Nanobody variants against an archaeal succinylglutamate desuccinylase/aspartoacylase domain protein

This site posed a problem of mixed chemistry: arginines lay close to acidic side chains, with aromatic and aliphatic patches nearby, so a binder had to cover nonpolar surface while accommodating charges of both signs. The target was an archaeal protein containing a succinylglutamate desuccinylase/aspartoacylase catalytic domain. All structures and binding effects described here were inferred by computation, and none was measured.

Target sequence: MRVEKRGDGDPEFTVIGSLHGDEPAGKNAIETVLGEGLEFERPVQFIVANEKALEKDVRFTECDPNRSFPGDSESKCYEERLAAEIMEQIEGTKVLDLHTTHSYPQPFATFSNLNDTTRDLMRSTGVKEAVYFPDGIGALNEQANAVVVETGYQKTEQAEANAVGVIRNFLADQGVIDGEFERSDPSIFKRFDTVEGDWEFTAENFKKVRAGESFAERGGEKLVAKEDFYPVLMSTEGYNGQLGFKAKKIEELTG

Starting nanobody: DVQLVESGGGLVQAGGSLRLSCAASGFTLGDSTMYWGRQAPGKGREWVSGIYYDRDNTYYADSVKGRFTISRDNAKNTLYLQMNNLKPEDTALYYCARENQLADFIDYWGQGTQVTVSS

Co-folded model of the target and the binder:
Amino acid sequence: MRVEKRGDGDPEFTVIGSLHGDEPAGKNAIETVLGEGLEFERPVQFIVANEKALEKDVRFTECDPNRSFPGDSESKCYEERLAAEIMEQIEGTKVLDLHTTHSYPQPFATFSNLNDTTRDLMRSTGVKEAVYFPDGIGALNEQANAVVVETGYQKTEQAEANAVGVIRNFLADQGVIDGEFERSDPSIFKRFDTVEGDWEFTAENFKKVRAGESFAERGGEKLVAKEDFYPVLMSTEGYNGQLGFKAKKIEELTG
Amino acid sequence: DVQLVESGGGLVQAGGSLRLSCAASGFTLGDSTMYWGRQAPGKGREWVSGIYYDRDNTYYADSVKGRFTISRDNAKNTLYLQMNNLKPEDTALYYCARENQLADFIDYWGQGTQVTVSS
Repeated sequence: MRVEKRGDGDPEFTVIGSLHGDEPAGKNAIETVLGEGLEFERPVQFIVANEKALEKDVRFTECDPNRSFPGDSESKCYEERLAAEIMEQIEGTKVLDLHTTHSYPQPFATFSNLNDTTRDLMRSTGVKEAVYFPDGIGALNEQANAVVVETGYQKTEQAEANAVGVIRNFLADQGVIDGEFERSDPSIFKRFDTVEGDWEFTAENFKKVRAGESFAERGGEKLVAKEDFYPVLMSTEGYNGQLGFKAKKIEELTG
Repeated sequence: DVQLVESGGGLVQAGGSLRLSCAASGFTLGDSTMYWGRQAPGKGREWVSGIYYDRDNTYYADSVKGRFTISRDNAKNTLYLQMNNLKPEDTALYYCARENQLADFIDYWGQGTQVTVSS
């Protein structure tokens, strides 16, 4: 991994990009932000995590790092050793972890622990929506005070631009840099079902679909909701034969 | 309706073998990254083995490497874990899990099958 520290003292905040090597937007956004000549009023560190996987343009080289936390420095798996290095480096900091997705073009947060630290982190990103995934065995955001932001479609200029915006909003809100920011109160969603099959998506993500409404179609066949739900990460192109998720709104964050 | 149903657990003496099965329905198992995990009494959950969607990549925890083999039969839509040279510390609830590729999390779990290795 590569670590870039800014500001005086031990880091209070960590921004991680490219835990997966096929998600370069986080790395590129970190490089953009560091190249802007910003003045850092509080100590922060930036981590480009899986440099070996980035070089090869692969998700990971030996094992998935986001199944390997808290890591093992003696492991035969490179990414398991990398996870141990990351855990040591980020200790005691508030962590923003930048990812990209195949299914949604706008920023949203994901998290495994709902507490005051992760609520504050989510508000600092400016995202409008967050998804609760409590089953992250071996994930960074399970093991640390971390929030993931999915910044857009993988390997797109839009995802990179979104990632720059999220970093800047976060750092400005936390008083690390000067600048305008928007503190959000995101809606929180929890998946309860996955819709299988090659469907054309005809509704909108994060907007309620009511019982009796159609939300997808295939030729002349329509999928009709049997209960109210929120689509999450649904797309016509899907991924691996999945349309996306049905979710319930479980809370809204309030200041 | 995605389901994962494990079978093949039981009581076995140390040094013995078991083969676990995970029957999948509601999706094509061969297009998914699949894991075997376990939870021993008084311990957290741990990953034991994984097989990635590209079929040539497998993962094994160091504690089981060389003793356990993950495989799948796509025609039967079934995941397997062959466990050889079993030790008392292998005693656990064993479960299969599907990694979701949309959001990089586990979206379905089996109920699990108990493996008990006597000394």

Residues were numbered sequentially along each chain, without an antibody scheme. In the starting model, the binder's CDR3 loop made most of the contacts, pairing with target Arg59, Arg67 and Glu196 and lying against target Phe133, Tyr239 and Phe245. Binder framework residues Arg45, Trp47 and Trp109 gathered around target Ile137. Each round mutated the current lead, initially this design, and only improvements were carried forward.

Round 1 tested Asp107Arg, and predicted binding was weaker. The CDR3 aspartate had hydrogen-bonded to target Thr194, whereas the variant could not be placed reliably. A long cation may have been a poor substitute so near target Arg191.

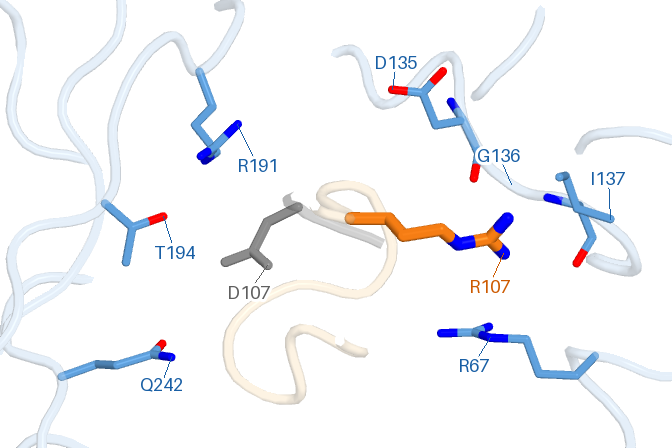
Asp107Arg, with the old side chain in gray, the new one in orange, and target residues including Arg191 and Thr194 in blue. The close-ups each come from a single predicted structure, whose polar contacts are dashed; the text follows the consensus of the predictions, so the two can differ.

With Phe27Tyr+Asp104Pro+Ile106Glu in round 2, the modelled interface deteriorated. In CDR3, Asp104 had formed salt bridges with target Arg59 and Arg67 and a hydrogen bond to target Asn66, while binder Phe27 and Ile106 had only grazed the surface. No dependable binding geometry emerged, and the loss could not be assigned to one mutation.

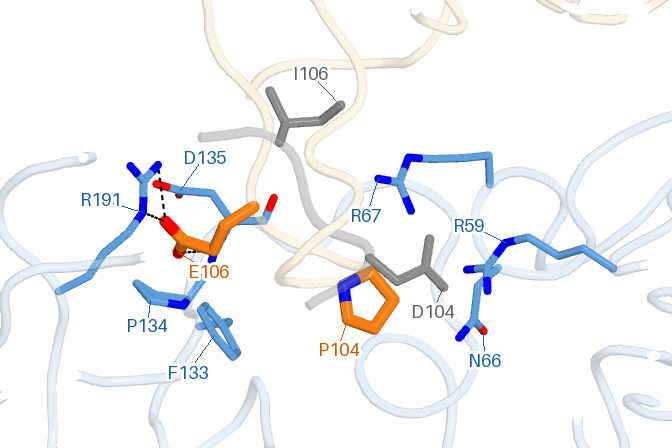
Asp104Pro and Ile106Glu near target Arg59, Asn66, Arg67 and Asp135.

Round 3, Tyr35Pro, left computed binding about level. The CDR1 tyrosine had brushed target Arg67, and proline made no persistent contact. New hydrogen bonds, from binder Tyr52 to the target's Asp64 backbone and from binder Tyr53 to target Tyr239, may have offset any cost.

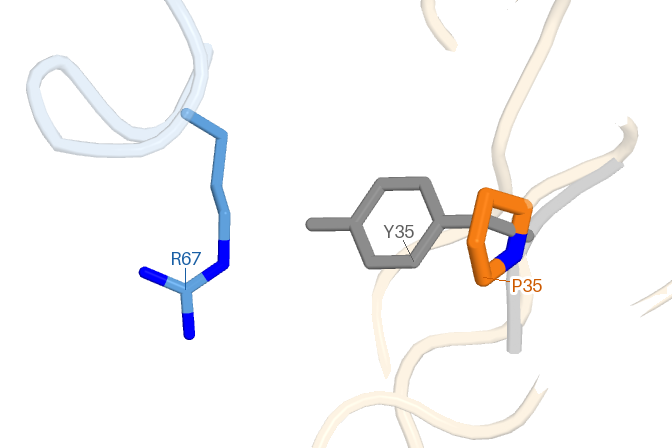
Tyr35Pro beside target Arg67.

Asp104Gly in round 4 made little difference to predicted binding. The aspartate's salt bridges vanished, but so did its proximity to the like charge of target Asp64. The binder shifted, Gly104 formed a backbone-to-backbone hydrogen bond with target Ile137, and CDR2 residues Tyr53 and Asp54 hydrogen-bonded to target Asp64. The salt bridges therefore appeared replaceable, though the current lead kept its aspartate.

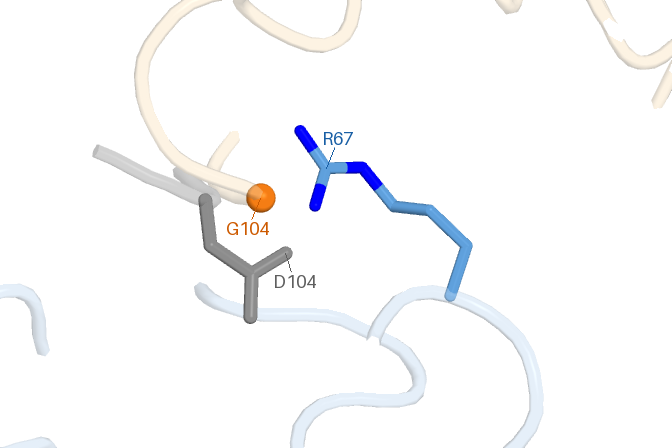
Asp104Gly beside target Arg67.

Round 5 combined Gln101Ile+Asp104Trp+Ile106Lys, which was predicted to destabilize the complex. Binder Gln101 had rested on target Tyr239, Asp104 had engaged the two arginines, and Ile106 had skimmed target Arg67 and Asp135. The variant found no convincing placement. Tryptophan may have crowded a polar region, but its effect was not isolated.

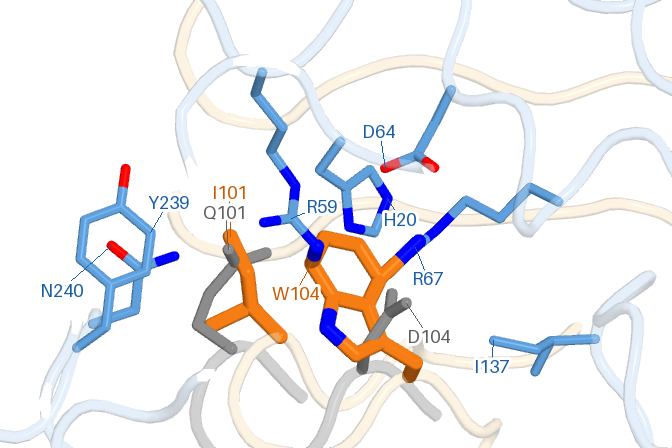
Asp104Trp and Gln101Ile with target Arg59, Asp64, Arg67 and Tyr239.

Computed binding went down with Asp104Lys in round 6. The model gave no trustworthy arrangement to inspect. Lysine might have complemented target Asp64, but it would also have faced target Arg59 and Arg67. Since glycine had been tolerated, added positive charge or bulk seemed a likelier cause than the missing salt bridges.

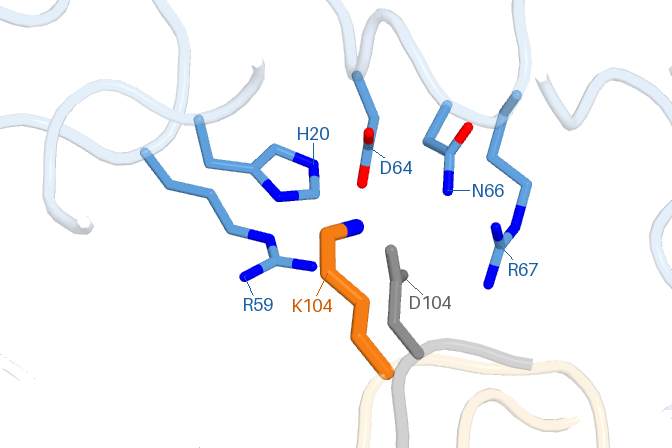
Asp104Lys among target Arg59, Asp64, Asn66 and Arg67.

Round 7 introduced Arg98Thr, and the modelled interface deteriorated. This arginine, at the start of CDR3, had formed a salt bridge with target Glu196. Threonine offered neither its charge nor its reach, which plausibly explained why the binder's position became uncertain.

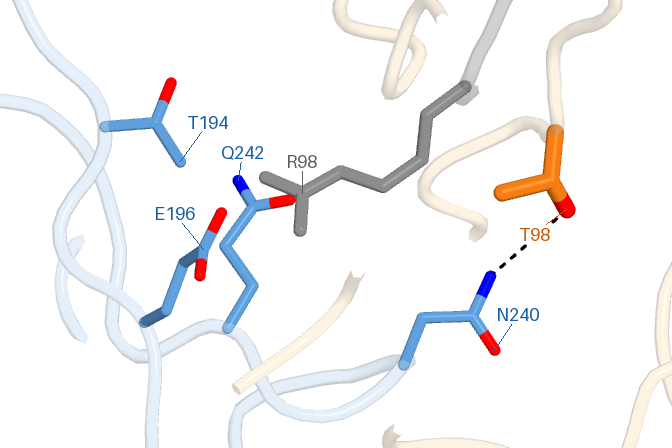
Arg98Thr near target Thr194 and Glu196.

In round 8, Arg98Trp gave weaker predicted binding. Again no reliable complex emerged. Neither a small polar residue nor a large aromatic one had replaced arginine, suggesting that the charge pairing with target Glu196 mattered.

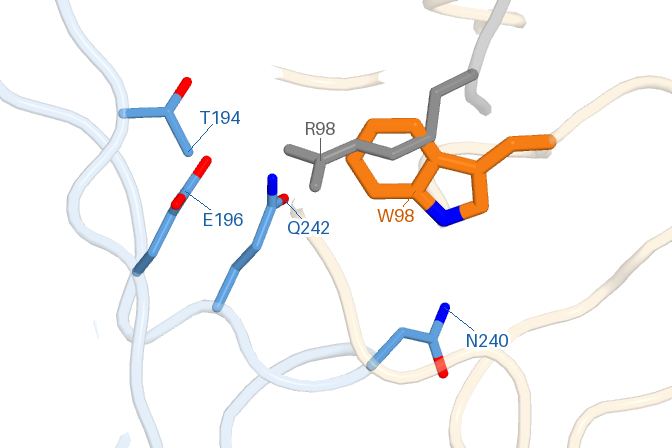
Arg98Trp near target Glu196, Asn240 and Gln242.

After Tyr59Gly in round 9, computed binding was essentially unchanged. This CDR2 tyrosine had lightly touched target Cys63 and Glu80, and glycine held neither contact. As the binder moved, its Tyr35 and Trp47 settled against target Arg67 while its Ala103 left target Phe245, apparently an even trade. The starting design remained the current lead.

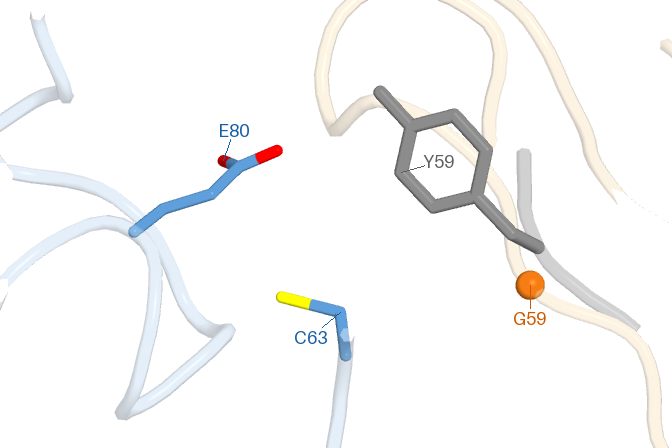
Tyr59Gly with target Cys63 and Glu80.

Round 10 tested Phe27Gln, and predicted binding was stronger. The CDR1 phenylalanine had scarcely reached target Glu196, whereas glutamine packed against it, perhaps because an amide suited the acidic neighbor. Binder Trp47 also gained packing on target Arg67, and binder Tyr59 a hydrogen bond to target Glu80, although binder Asp1 approached the like-charged target Asp193. This variant became the current lead.

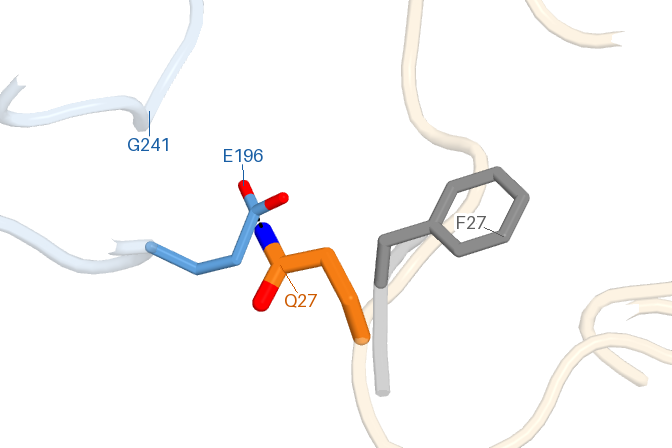
Phe27Gln near target Glu196 and Gly241.

Leu102Tyr, in round 11, was predicted to destabilize the complex. The CDR3 leucine had nestled against target Tyr239, Gln242, Gly244 and Phe245, with its backbone hydrogen-bonded to target Thr101. Tyrosine kept only the first two contacts and added a hydrogen bond to the target's Asn240 backbone. The new contacts of binder Trp47 and Tyr59 also disappeared. The ring was probably too large to sit as leucine had.

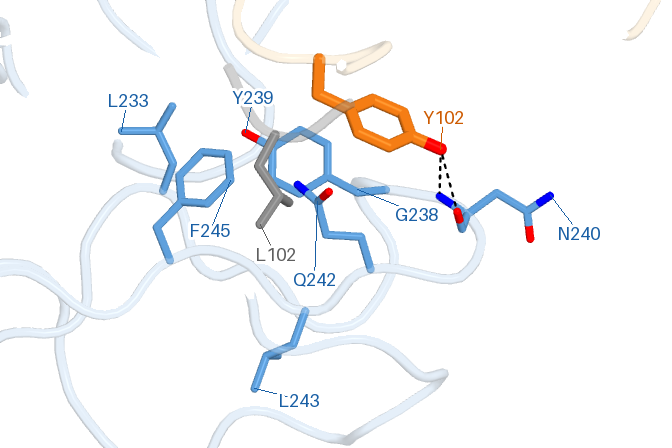
Leu102Tyr among target Tyr239, Asn240, Gln242 and Phe245.

Round 12 tried Tyr52Phe, and computed binding went down. The CDR2 tyrosine had lain against target Phe60, and the variant had no well-defined placement. Phenylalanine retained the ring and lacked only the hydroxyl, so that packing contact did not explain the loss.

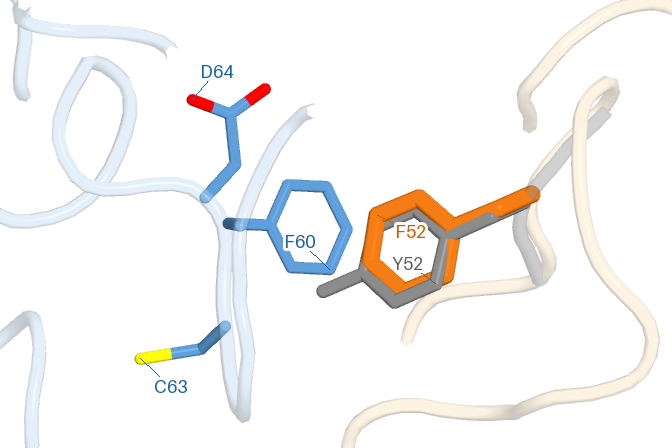
Tyr52Phe with target Phe60, Cys63 and Asp64.

With Arg55Asp in round 13, predicted binding held roughly steady. Neither side chain made a lasting contact with the target from this CDR2 position, which probably explained why reversing the charge was tolerated. The mutation was not kept.

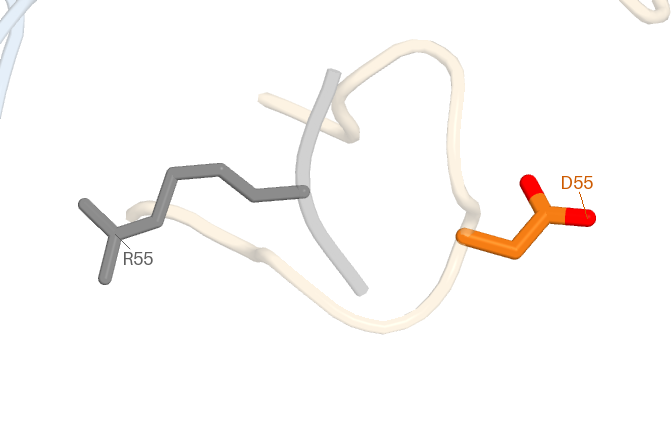
Arg55Asp, with no target residue near enough to draw.

Round 14 introduced Phe105Tyr, and the modelled interface improved. The CDR3 ring stayed against target Phe133 and Arg191 but lost target Phe245. Nearby, binder Asp107 gained packing on target Arg191, and binder Tyr108 gained hydrogen bonds to target Asp193 and the target's Thr194 backbone. The added hydroxyl showed no hydrogen bond to the target, so the benefit may have come from reseating the loop. The current lead now carried Phe27Gln+Phe105Tyr.

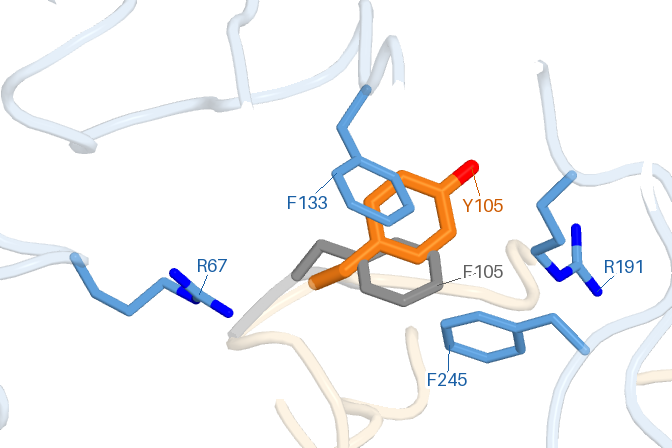
Phe105Tyr with target Phe133, Arg191 and Phe245.

For Asn57Lys+Tyr59Ile+Arg98Asn in round 15, predicted binding was far weaker. Binder Asn57 had only grazed target Phe60, but binder Tyr59 had packed on target Cys63 and hydrogen-bonded to target Glu80, and binder Arg98 had held its salt bridge. The variant could not be positioned with confidence. Rounds 7 and 8 made the arginine's removal a likely contributor, without clearing the other two mutations.

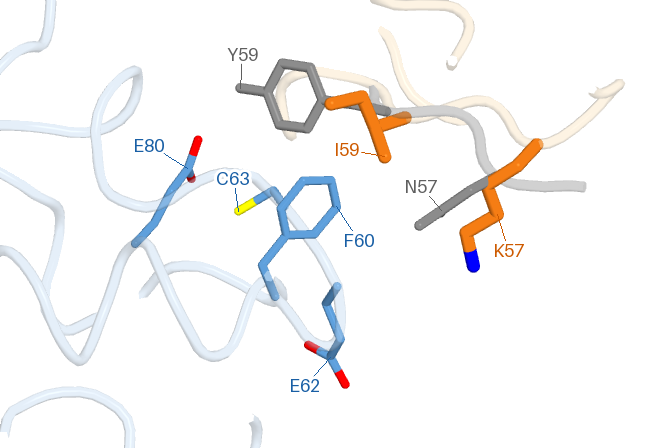
Tyr59Ile and Asn57Lys near target Phe60, Cys63 and Glu80.

Round 16 combined Gln27Phe+Asn100Ser+Leu102Ile, and computed binding went up. The restored Phe27 again hardly touched target Glu196. In CDR3, Ser100 stayed on target Phe245 but gave up asparagine's hydrogen bond to target Gln242. Leucine in the preceding lead had packed on target Gly244 and Phe245; Ile102 also reached target Leu233, Tyr239 and Gln242, while losing the backbone bond to target Thr101.

Binder Gln101 gained contacts with target Asn240 and Gln242, and binder Asp107 no longer sat near target Glu196, although some contact with target Arg67 was lost. Closer loop packing may have outweighed the lost bonds, but this round alone could not apportion credit. All three mutations entered the current lead.

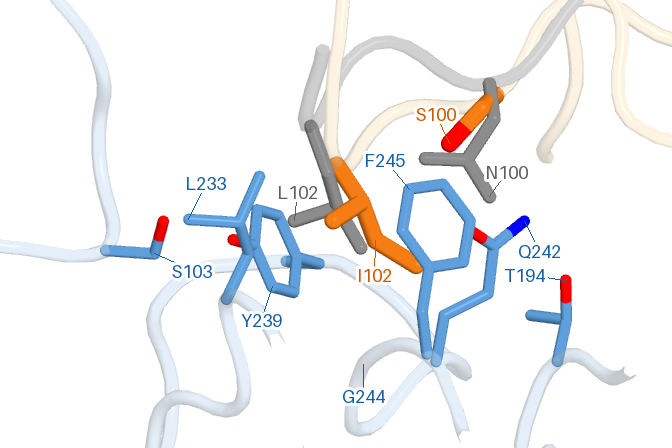
Leu102Ile and Asn100Ser among target Leu233, Tyr239, Gln242 and Phe245.

Round 17 tested the reversion Ser100Asn, and the modelled interface deteriorated sharply. Asparagine kept the packing on target Phe245 and recovered its hydrogen bond to target Gln242. However, binder Gln101 lost its packing on that glutamine, and binder Asp107 again approached the like charge of target Glu196. Serine thus mattered in this background, probably because its smaller size let the neighboring residues settle.

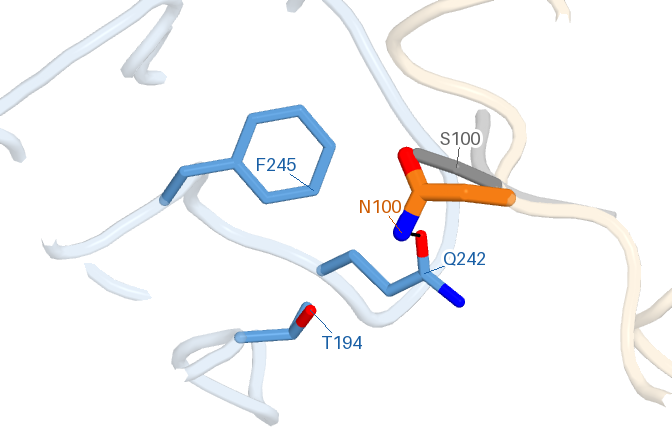
Ser100Asn with target Thr194, Gln242 and Phe245.

The round 16 design was the best overall, differing from the start by Asn100Ser+Leu102Ile+Phe105Tyr. Its predicted binding was far stronger than the start's, although its modelled interface was only moderately confident.

Final nanobody: DVQLVESGGGLVQAGGSLRLSCAASGFTLGDSTMYWGRQAPGKGREWVSGIYYDRDNTYYADSVKGRFTISRDNAKNTLYLQMNNLKPEDTALYYCARESQIADYIDYWGQGTQVTVSS

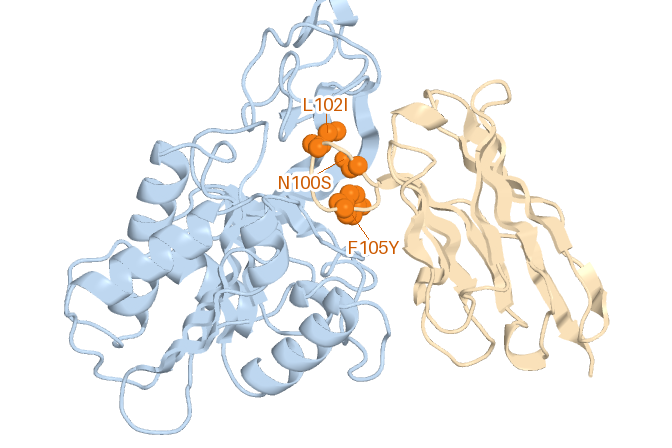
The whole final complex, with the target in pale blue, the binder in pale orange, and side chains that differ from the start as orange spheres.

The predictions favored an interface carried by the binder's CDR3: arginine at 98 to pair with target Glu196, a small serine at 100 against target Phe245, a branched aliphatic residue at 102 beside target Tyr239 and Phe245, and tyrosine at 105 against target Phe133 and Arg191. Binder Asp107 and Tyr108 supplied hydrogen bonds around target Thr194. Outside that loop, tyrosine was preferred to phenylalanine at binder position 52, and the framework contacts with target Ile137 persisted but were never tested by mutation.

The models tolerated the single changes tried at binder positions 35, 55 and 59, as well as glycine at 104. They argued against replacing Arg98, putting a positive charge at 104 or 107, placing a bulky aromatic ring at 102, or restoring asparagine at 100 to gain a hydrogen bond at the apparent expense of the surrounding fit.